# Variants of an antibody Fv against a YlxP-like protein

## The starting complex

The starting design is an antibody Fv that lies across the strands and adjoining loops of a YlxP-like protein, meeting it with all three VH complementarity-determining regions (CDRs) and the third CDR of VL. All structures and binding outcomes described here come from computation, and none has been measured.

Target sequence: MSIGSLIIEAMIYNAQSLKQKRSVTKSVAARLKQRLNVSIAEINHQDVWQRTEWAIVSVSAEKKQAEKELQKAISILETYNDLEITNITWEWL

Starting Fv: VH: QVQLVQSGAEVKKPGASVKVSCKAFGYIFLFYLMHWVRQAPGQGLEWVGWINPRRGRTNYAQKFQGRVTMTRDTSISTAYMELSRLRSDDTAVYYCARHISGNLDFDIWGQGTMVTVSS VL: DIQMTQSPSSVSASVGDRVTIACRASESISKGLNWYQQRPGKAPQLLIYAASSLQSGVPSRFSGSGSGTDFTLTINSLQPEDFATYYCQQSFTNSVTFGGGTKLEIK

The two are predicted to dock like this:
Amino acid sequence: MSIGSLIIEAMIYNAQSLKQKRSVTKSVAARLKQRLNVSIAEINHQDVWQRTEWAIVSVSAEKKQAEKELQKAISILETYNDLEITNITWEWL
Amino acid sequence: QVQLVQSGAEVKKPGASVKVSCKAFGYIFLFYLMHWVRQAPGQGLEWVGWINPRRGRTNYAQKFQGRVTMTRDTSISTAYMELSRLRSDDTAVYYCARHISGNLDFDIWGQGTMVTVSS
Amino acid sequence: DIQMTQSPSSVSASVGDRVTIACRASESISKGLNWYQQRPGKAPQLLIYAASSLQSGVPSRFSGSGSGTDFTLTINSLQPEDFATYYCQQSFTNSVTFGGGTKLEIK
């Protein structure tokens, strides 16, 4: 059993309010949960308009499978033009 | 150890171009934005732009739009900044700096590259 | 868009003095302010992030305060190695803007 986590720092372009930011972050969370077997939470910058930090977690019997799922999460995030990943940290439990 | 090592000083004539390199050591190059900041002799710090080494996407300060190009070579963990149509007021030390967090703080800086533009 | 104004532009002080440097933003930036130290001939080094958080390895004689538009960097008991130029930088928006700098000279 392997538990993988990503800590993702990101910029959110053009957000001029927390409401606009949450529109983007809610879309990201919904899409990741729809397409992947992951858990996602915003863990920092909750009150900052143009930044977010996510924790994204996947569990599998094999490390390779959890890693593959988390790589897919990064790929989905990179499809958002309003979003720029500024830092990626991997952790394994 | 984490560090950024830049290419050596350059002397250029007006109208020429310069390309400065910044090689990253001791961390995963693809996981952080790279910024470029310059400082004319006796002057303050001026942001030039950033590159996302993972996507190659760039964002330039308006002053440099159309004259600056930032690239990278991920196979050697190296970022590049090229400035074209050089003028005497482009004489400056050019720094690369790593973006560490959502606070837009620059924790690791290269040693700087002096670019002198003179006739 | 956000202009950062530092004052004074230079200050002379003696070892052991308490020195305060001010930085003002043209509009509210909450706690989105960083401070850098640049020694002569060297690259800048991060001192303080998020207005008041001390970067790892920075001596406790450095402190930052402020929120909104008015910020200060304070050096308690100035040391010879603190002879440098200090820059503030707003980090509230995704545009990077530095203050003009404050040169600290030792009398």

Residues are numbered sequentially along each chain, not by an antibody scheme, and binder residues carry the prefix VH or VL. CDR-H1 runs along the target strand from T86 to W90. CDR-H2 presents VH R54, R55 and R57 to an acidic patch formed by target E78 and E84, while CDR-H3 and CDR-L3 converge on target M11 and R51. Each mutant is made from, and compared with, the current lead, which is initially this design.

## CDR-L3 and the strand beside CDR-H1

The first mutant, T to P at position 93 of VL, ranks far worse. The backbone of VL T93 hydrogen-bonds to target R51, and the mutant cannot be placed reliably on the target. Proline restricts the shape of a loop but retains a backbone carbonyl, so the original contact alone does not explain the loss.

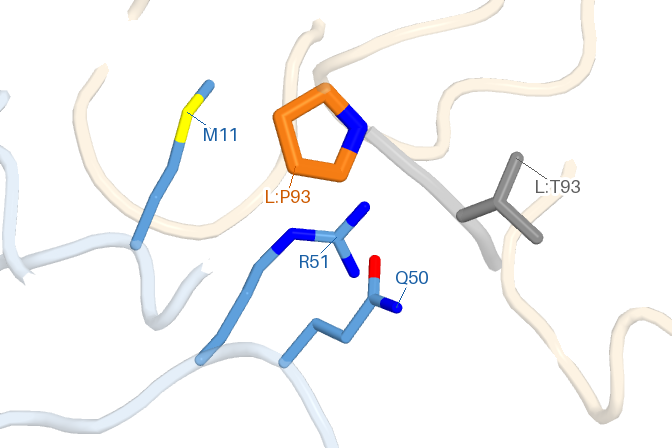
T to P at VL position 93 is overlaid on the earlier pose near target M11, Q50 and R51, with the old side chain gray, the new one orange and target residues blue. Throughout, dashed lines are the polar contacts of just the one model drawn; the description keeps to bonds found in a majority of the models.

Combining F to W at position 31 with R to G at position 54, both in VH, makes predicted binding much weaker. VH F31 rests against target I88 and W90, while VH R54 touches I88 and forms a salt bridge with E78. No dependable complex emerges for the mutant. Glycine cannot supply that charge pair, and tryptophan may crowd the strand, but their effects cannot be separated.

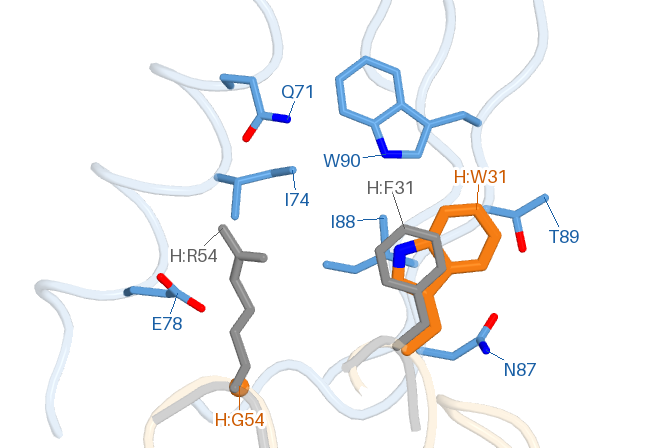
F to W at VH position 31 and R to G at VH position 54 are overlaid on the earlier pose near target E78, N87, I88 and W90.

Y to D at position 32 of VH is computed to be unfavorable. The tyrosine lies against target N87, whereas the placement of the aspartate is uncertain. A short, charged side chain is probably a poor substitute for a ring covering this part of the strand.

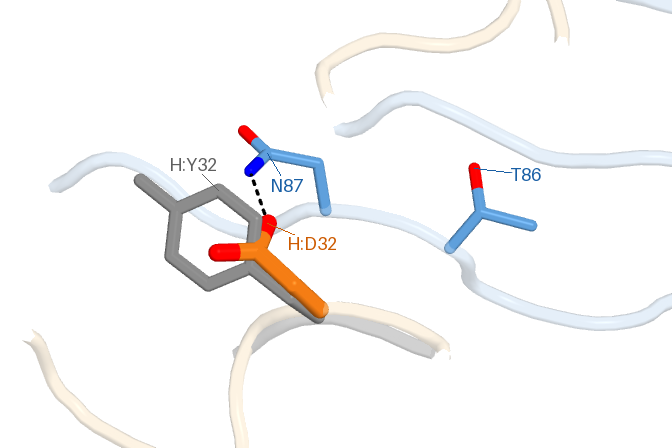
Y to D at VH position 32 is shown with target T86 and N87.

## CDR-H2 and the acidic patch

A VH mutant carrying N to R at position 52 and R to S at position 57 ranks worse. Both original residues engage target E84, VH N52 through a hydrogen bond and VH R57 through a salt bridge. The latter also reaches target Y13 and the backbone of N81. The mutant's binding geometry is unresolved, but since net charge is preserved, the result suggests that the placement of these groups matters.

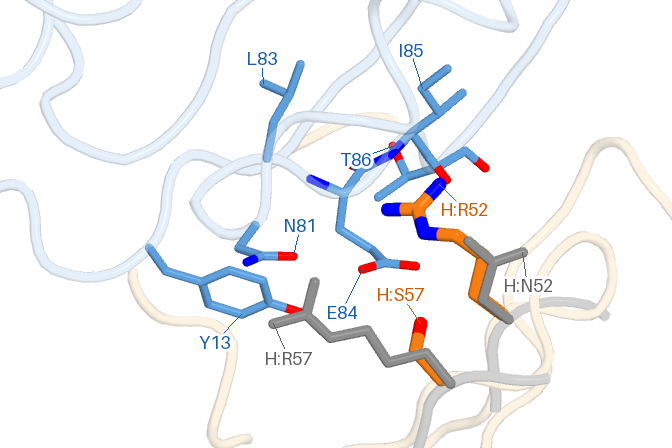
N to R at VH position 52 and R to S at VH position 57 are overlaid on the earlier pose near target Y13, N81 and E84.

R to K at position 55 of VH is expected to reduce affinity. The arginine pairs with target E84 and hydrogen-bonds to the backbones of E78 and L83. The lysine's contacts cannot be assigned with confidence. It keeps the positive charge, but its amine presumably cannot span several acceptors as the broad guanidinium group does.

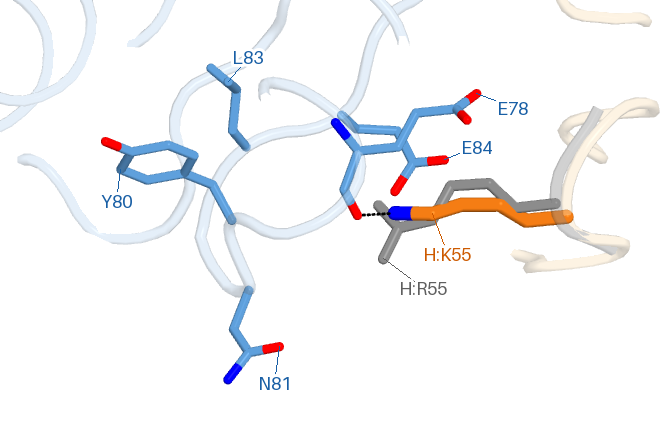
R to K at VH position 55 is shown with target E78, L83 and E84.

## Contacts across the target's strands

R to K at position 54 of VH, together with N to L at position 94 of VL, is predicted to be very harmful. In the current lead, VH R54 pairs with target E78, and VL N94 touches M11 while hydrogen-bonding to Q50. The mutant has no trustworthy bound arrangement. Lysine may alter the salt bridge and a leucine side chain cannot hydrogen-bond, so either replacement could be responsible.

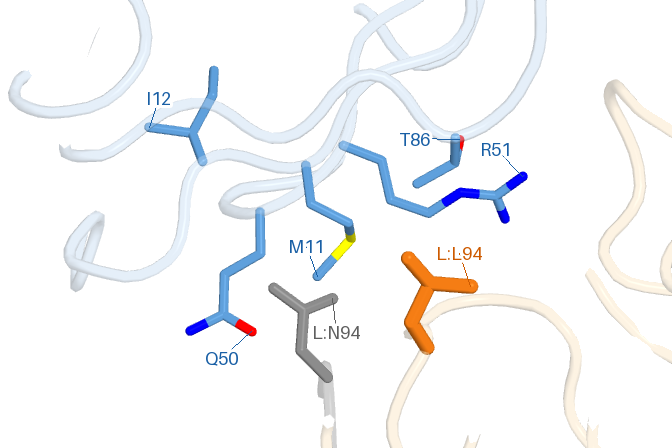
N to L at VL position 94 is shown with target M11, Q50 and R51.

Predicted binding is weaker with F to Q at position 31 of VH. The phenylalanine ring covers target I88 and W90, while its backbone hydrogen-bonds to N87 and I88. Where the glutamine would sit is unclear. It could in principle make the same backbone bonds, which points to lost hydrophobic packing as the likely cost.

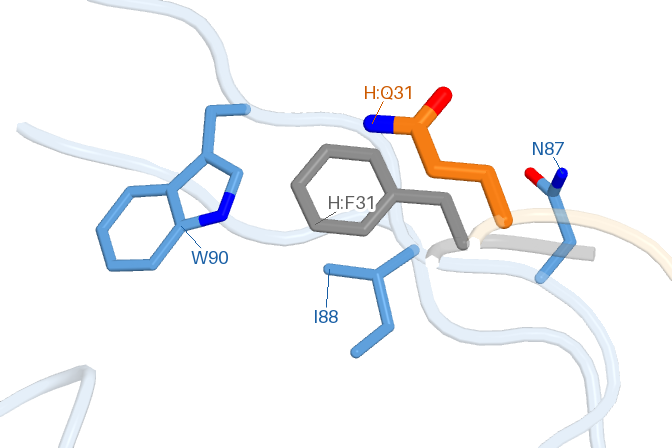
F to Q at VH position 31 is shown with target N87, I88 and W90.

Pairing L to R at position 33 with R to E at position 55, both in VH, is computed to be strongly unfavorable. VH L33 sits against target M11 and T86, and VH R55 faces the acidic patch. With no reliable structure for the mutant, plausible causes include burial of a charge beside M11 and repulsion from E78 and E84. The starting design remains the current lead.

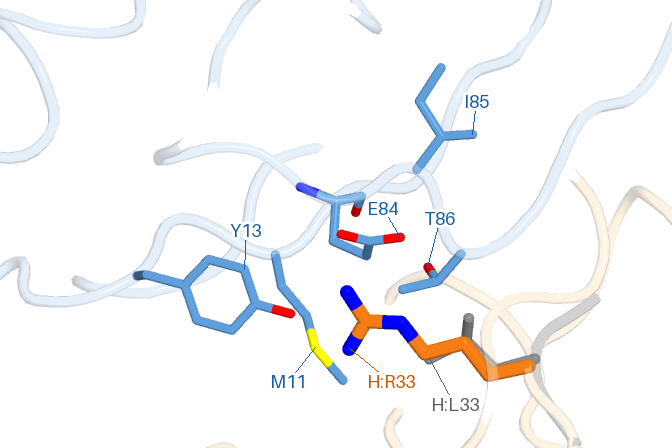
L to R at VH position 33 is overlaid on the earlier pose near target M11, Y13, E84 and T86.

## The surface around target M11 and R51

S to F at position 91 of VL is predicted to be harmless, ranking about level with the current lead. Both residues hydrogen-bond to target R51 through the backbone, which may explain why such different side chains are tolerated. The replacement is not kept.

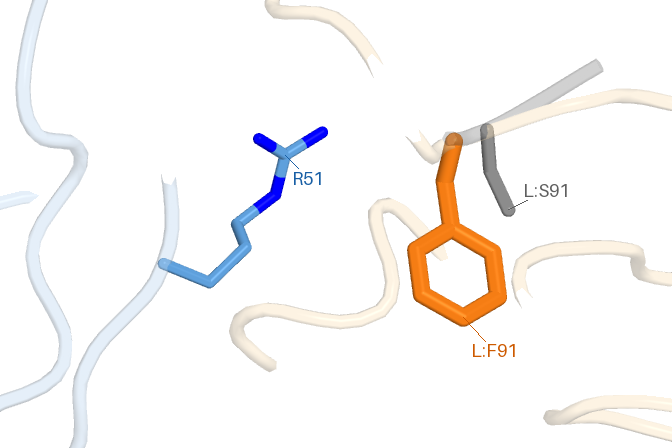
S to F at VL position 91 is shown with target R51.

L to W at position 104 of VH ranks better, and this mutant becomes the current lead. Tryptophan touches the same target residues as leucine, M11 and R51. Its broad indole ring probably covers them more fully, and aromatic faces generally suit both methionine sulfur and the flat cation of arginine.

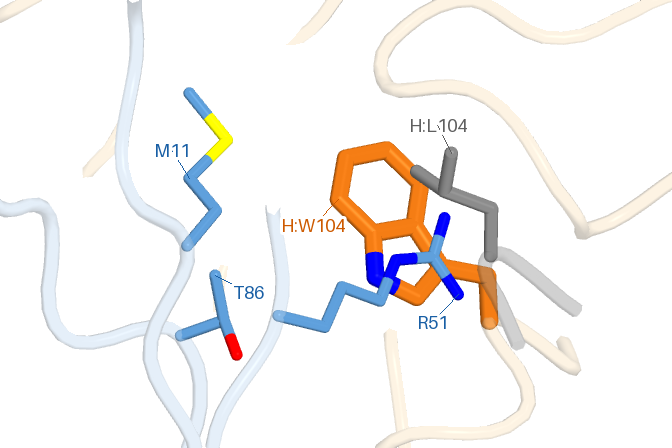
L to W at VH position 104 is shown with target M11, R51 and T86.

W to G at position 104 of VH is expected to reduce affinity sharply. It removes the side chain that covers target M11 and R51, and the Fv no longer settles into a convincing position. The order of tryptophan, then leucine, then glycine suggests that this site rewards a large packing surface. VH W104 stays.

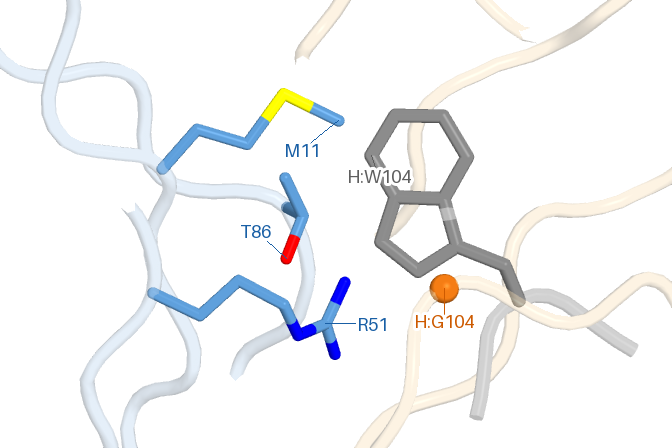
W to G at VH position 104 is shown with target M11, R51 and T86.

## CDR-H2 at target L83 and E84

R to S at position 55 of VH is predicted to be harmful and is not retained. In the current lead, the arginine forms a salt bridge with target E84 and bonds to the L83 backbone, whereas serine offers only a hydrogen bond to E84. The bonds from VH R57 to the target N81 backbone and from VL N94 to target Q50 also disappear. Taken with the lysine mutant, this implies that reach, charge and hydrogen-bond geometry all contribute.

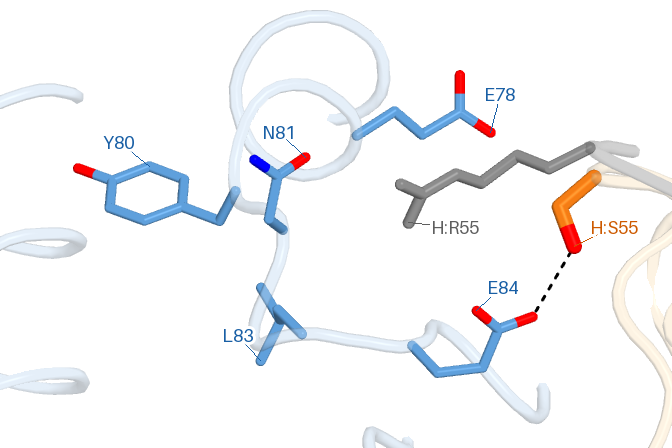
R to S at VH position 55 is shown with target E78, N81, L83 and E84.

## Target N87 and the region from H45 to R51

With Y to H at position 32 of VH and T to P at position 93 of VL, predicted binding is much stronger, and both replacements enter the current lead. VH H32 only grazes target T86, N87 and I88, where tyrosine rested on N87. VL P93 keeps the backbone bond to target R51 and adds packing against Q50. Nearby, VL F92 also meets Q50, and VL S91 gains a hydrogen bond to R51. The bonds from the VH F31 backbone to target N87 and from VL N94 to Q50 are lost.

These changes suggest a closer fit of CDR-L3, but neither replacement can take the credit alone. The same proline ranks far worse in the starting design, so its effect appears to depend on VH H32, VH W104 or both.

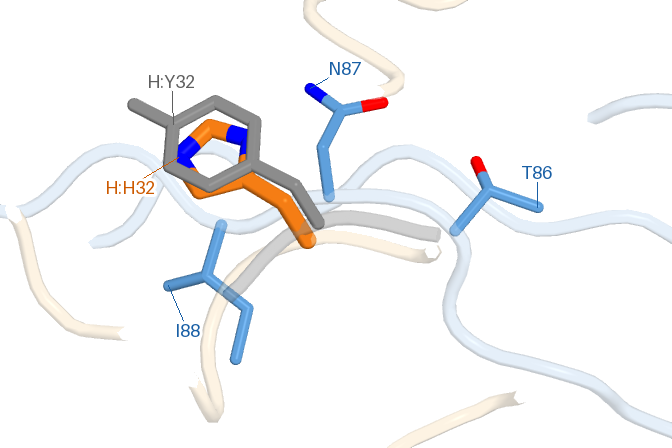
Y to H at VH position 32 is shown with target T86, N87 and I88.

S to N at position 101 of VH is computed to be roughly neutral and is not carried forward. Serine lightly brushes target E9 and N87, while asparagine bonds to N87 through its backbone. VH H32 and the VH F31 backbone also gain hydrogen bonds to N87, but the VH I100 backbone loses its own, and VL S91 loses a bond to target R51. The gains and losses seem to cancel.

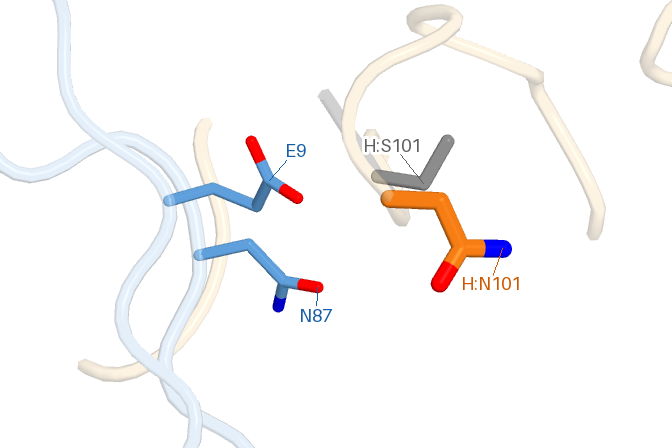
S to N at VH position 101 is shown with target E9 and N87.

G to Y at position 32 of VL is expected to enhance affinity and joins the current lead. Glycine makes no persistent contact, whereas tyrosine hydrogen-bonds to target H45 and lies against H45, V48 and R51. VL F92 gains contact with V48 as well. The benefit probably comes from drawing CDR-L1 into the interface.

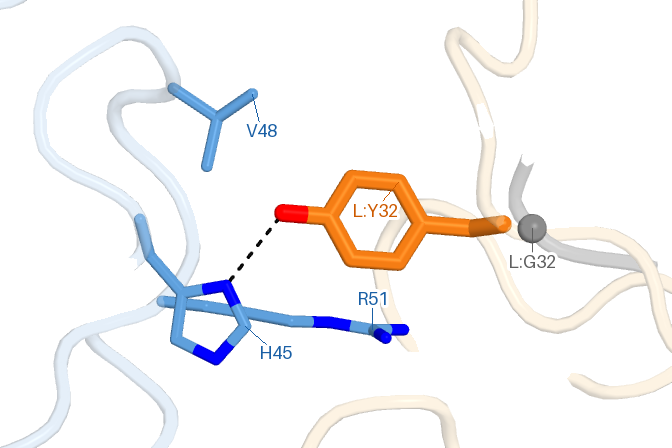
G to Y at VL position 32 is shown with target H45, V48 and R51.

## The interface as a whole

The best design of the series carries VH H32, VH W104, VL Y32 and VL P93. It ranks far better than the starting Fv, and its interface is predicted with confidence.

Its sequence is: VH: QVQLVQSGAEVKKPGASVKVSCKAFGYIFLFHLMHWVRQAPGQGLEWVGWINPRRGRTNYAQKFQGRVTMTRDTSISTAYMELSRLRSDDTAVYYCARHISGNWDFDIWGQGTMVTVSS VL: DIQMTQSPSSVSASVGDRVTIACRASESISKYLNWYQQRPGKAPQLLIYAASSLQSGVPSRFSGSGSGTDFTLTINSLQPEDFATYYCQQSFPNSVTFGGGTKLEIK

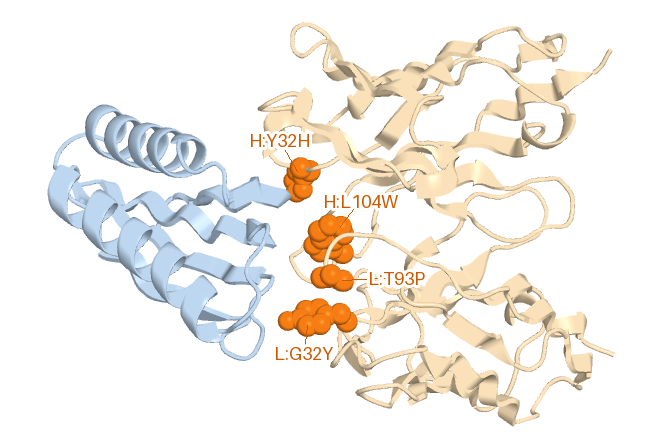
The whole final complex is shown with the target pale blue, the Fv pale orange and side chains that differ from the start as orange spheres.

Along the target strand from T86 to W90, the predictions favor phenylalanine at VH 31 over I88 and W90, with leucine retained at VH 33 and both backbones hydrogen-bonded to the strand. At the acidic patch of E78 and E84, they favor arginine at VH 55. They also support keeping VH N52, R54 and R57, although the evidence for these, as for VH L33, comes only from paired replacements.

Around target R51, large aromatic side chains are preferred at two positions: tryptophan at VH 104, which also covers M11, and tyrosine at VL 32, which reaches H45 and V48. Histidine at VH 32 and proline at VL 93 are favored together in the presence of VH W104. The predictions argue against introducing that proline by itself into the starting design, and against glutamine at VH 31, aspartate at VH 32, lysine or serine at VH 55, and glycine at VH 104.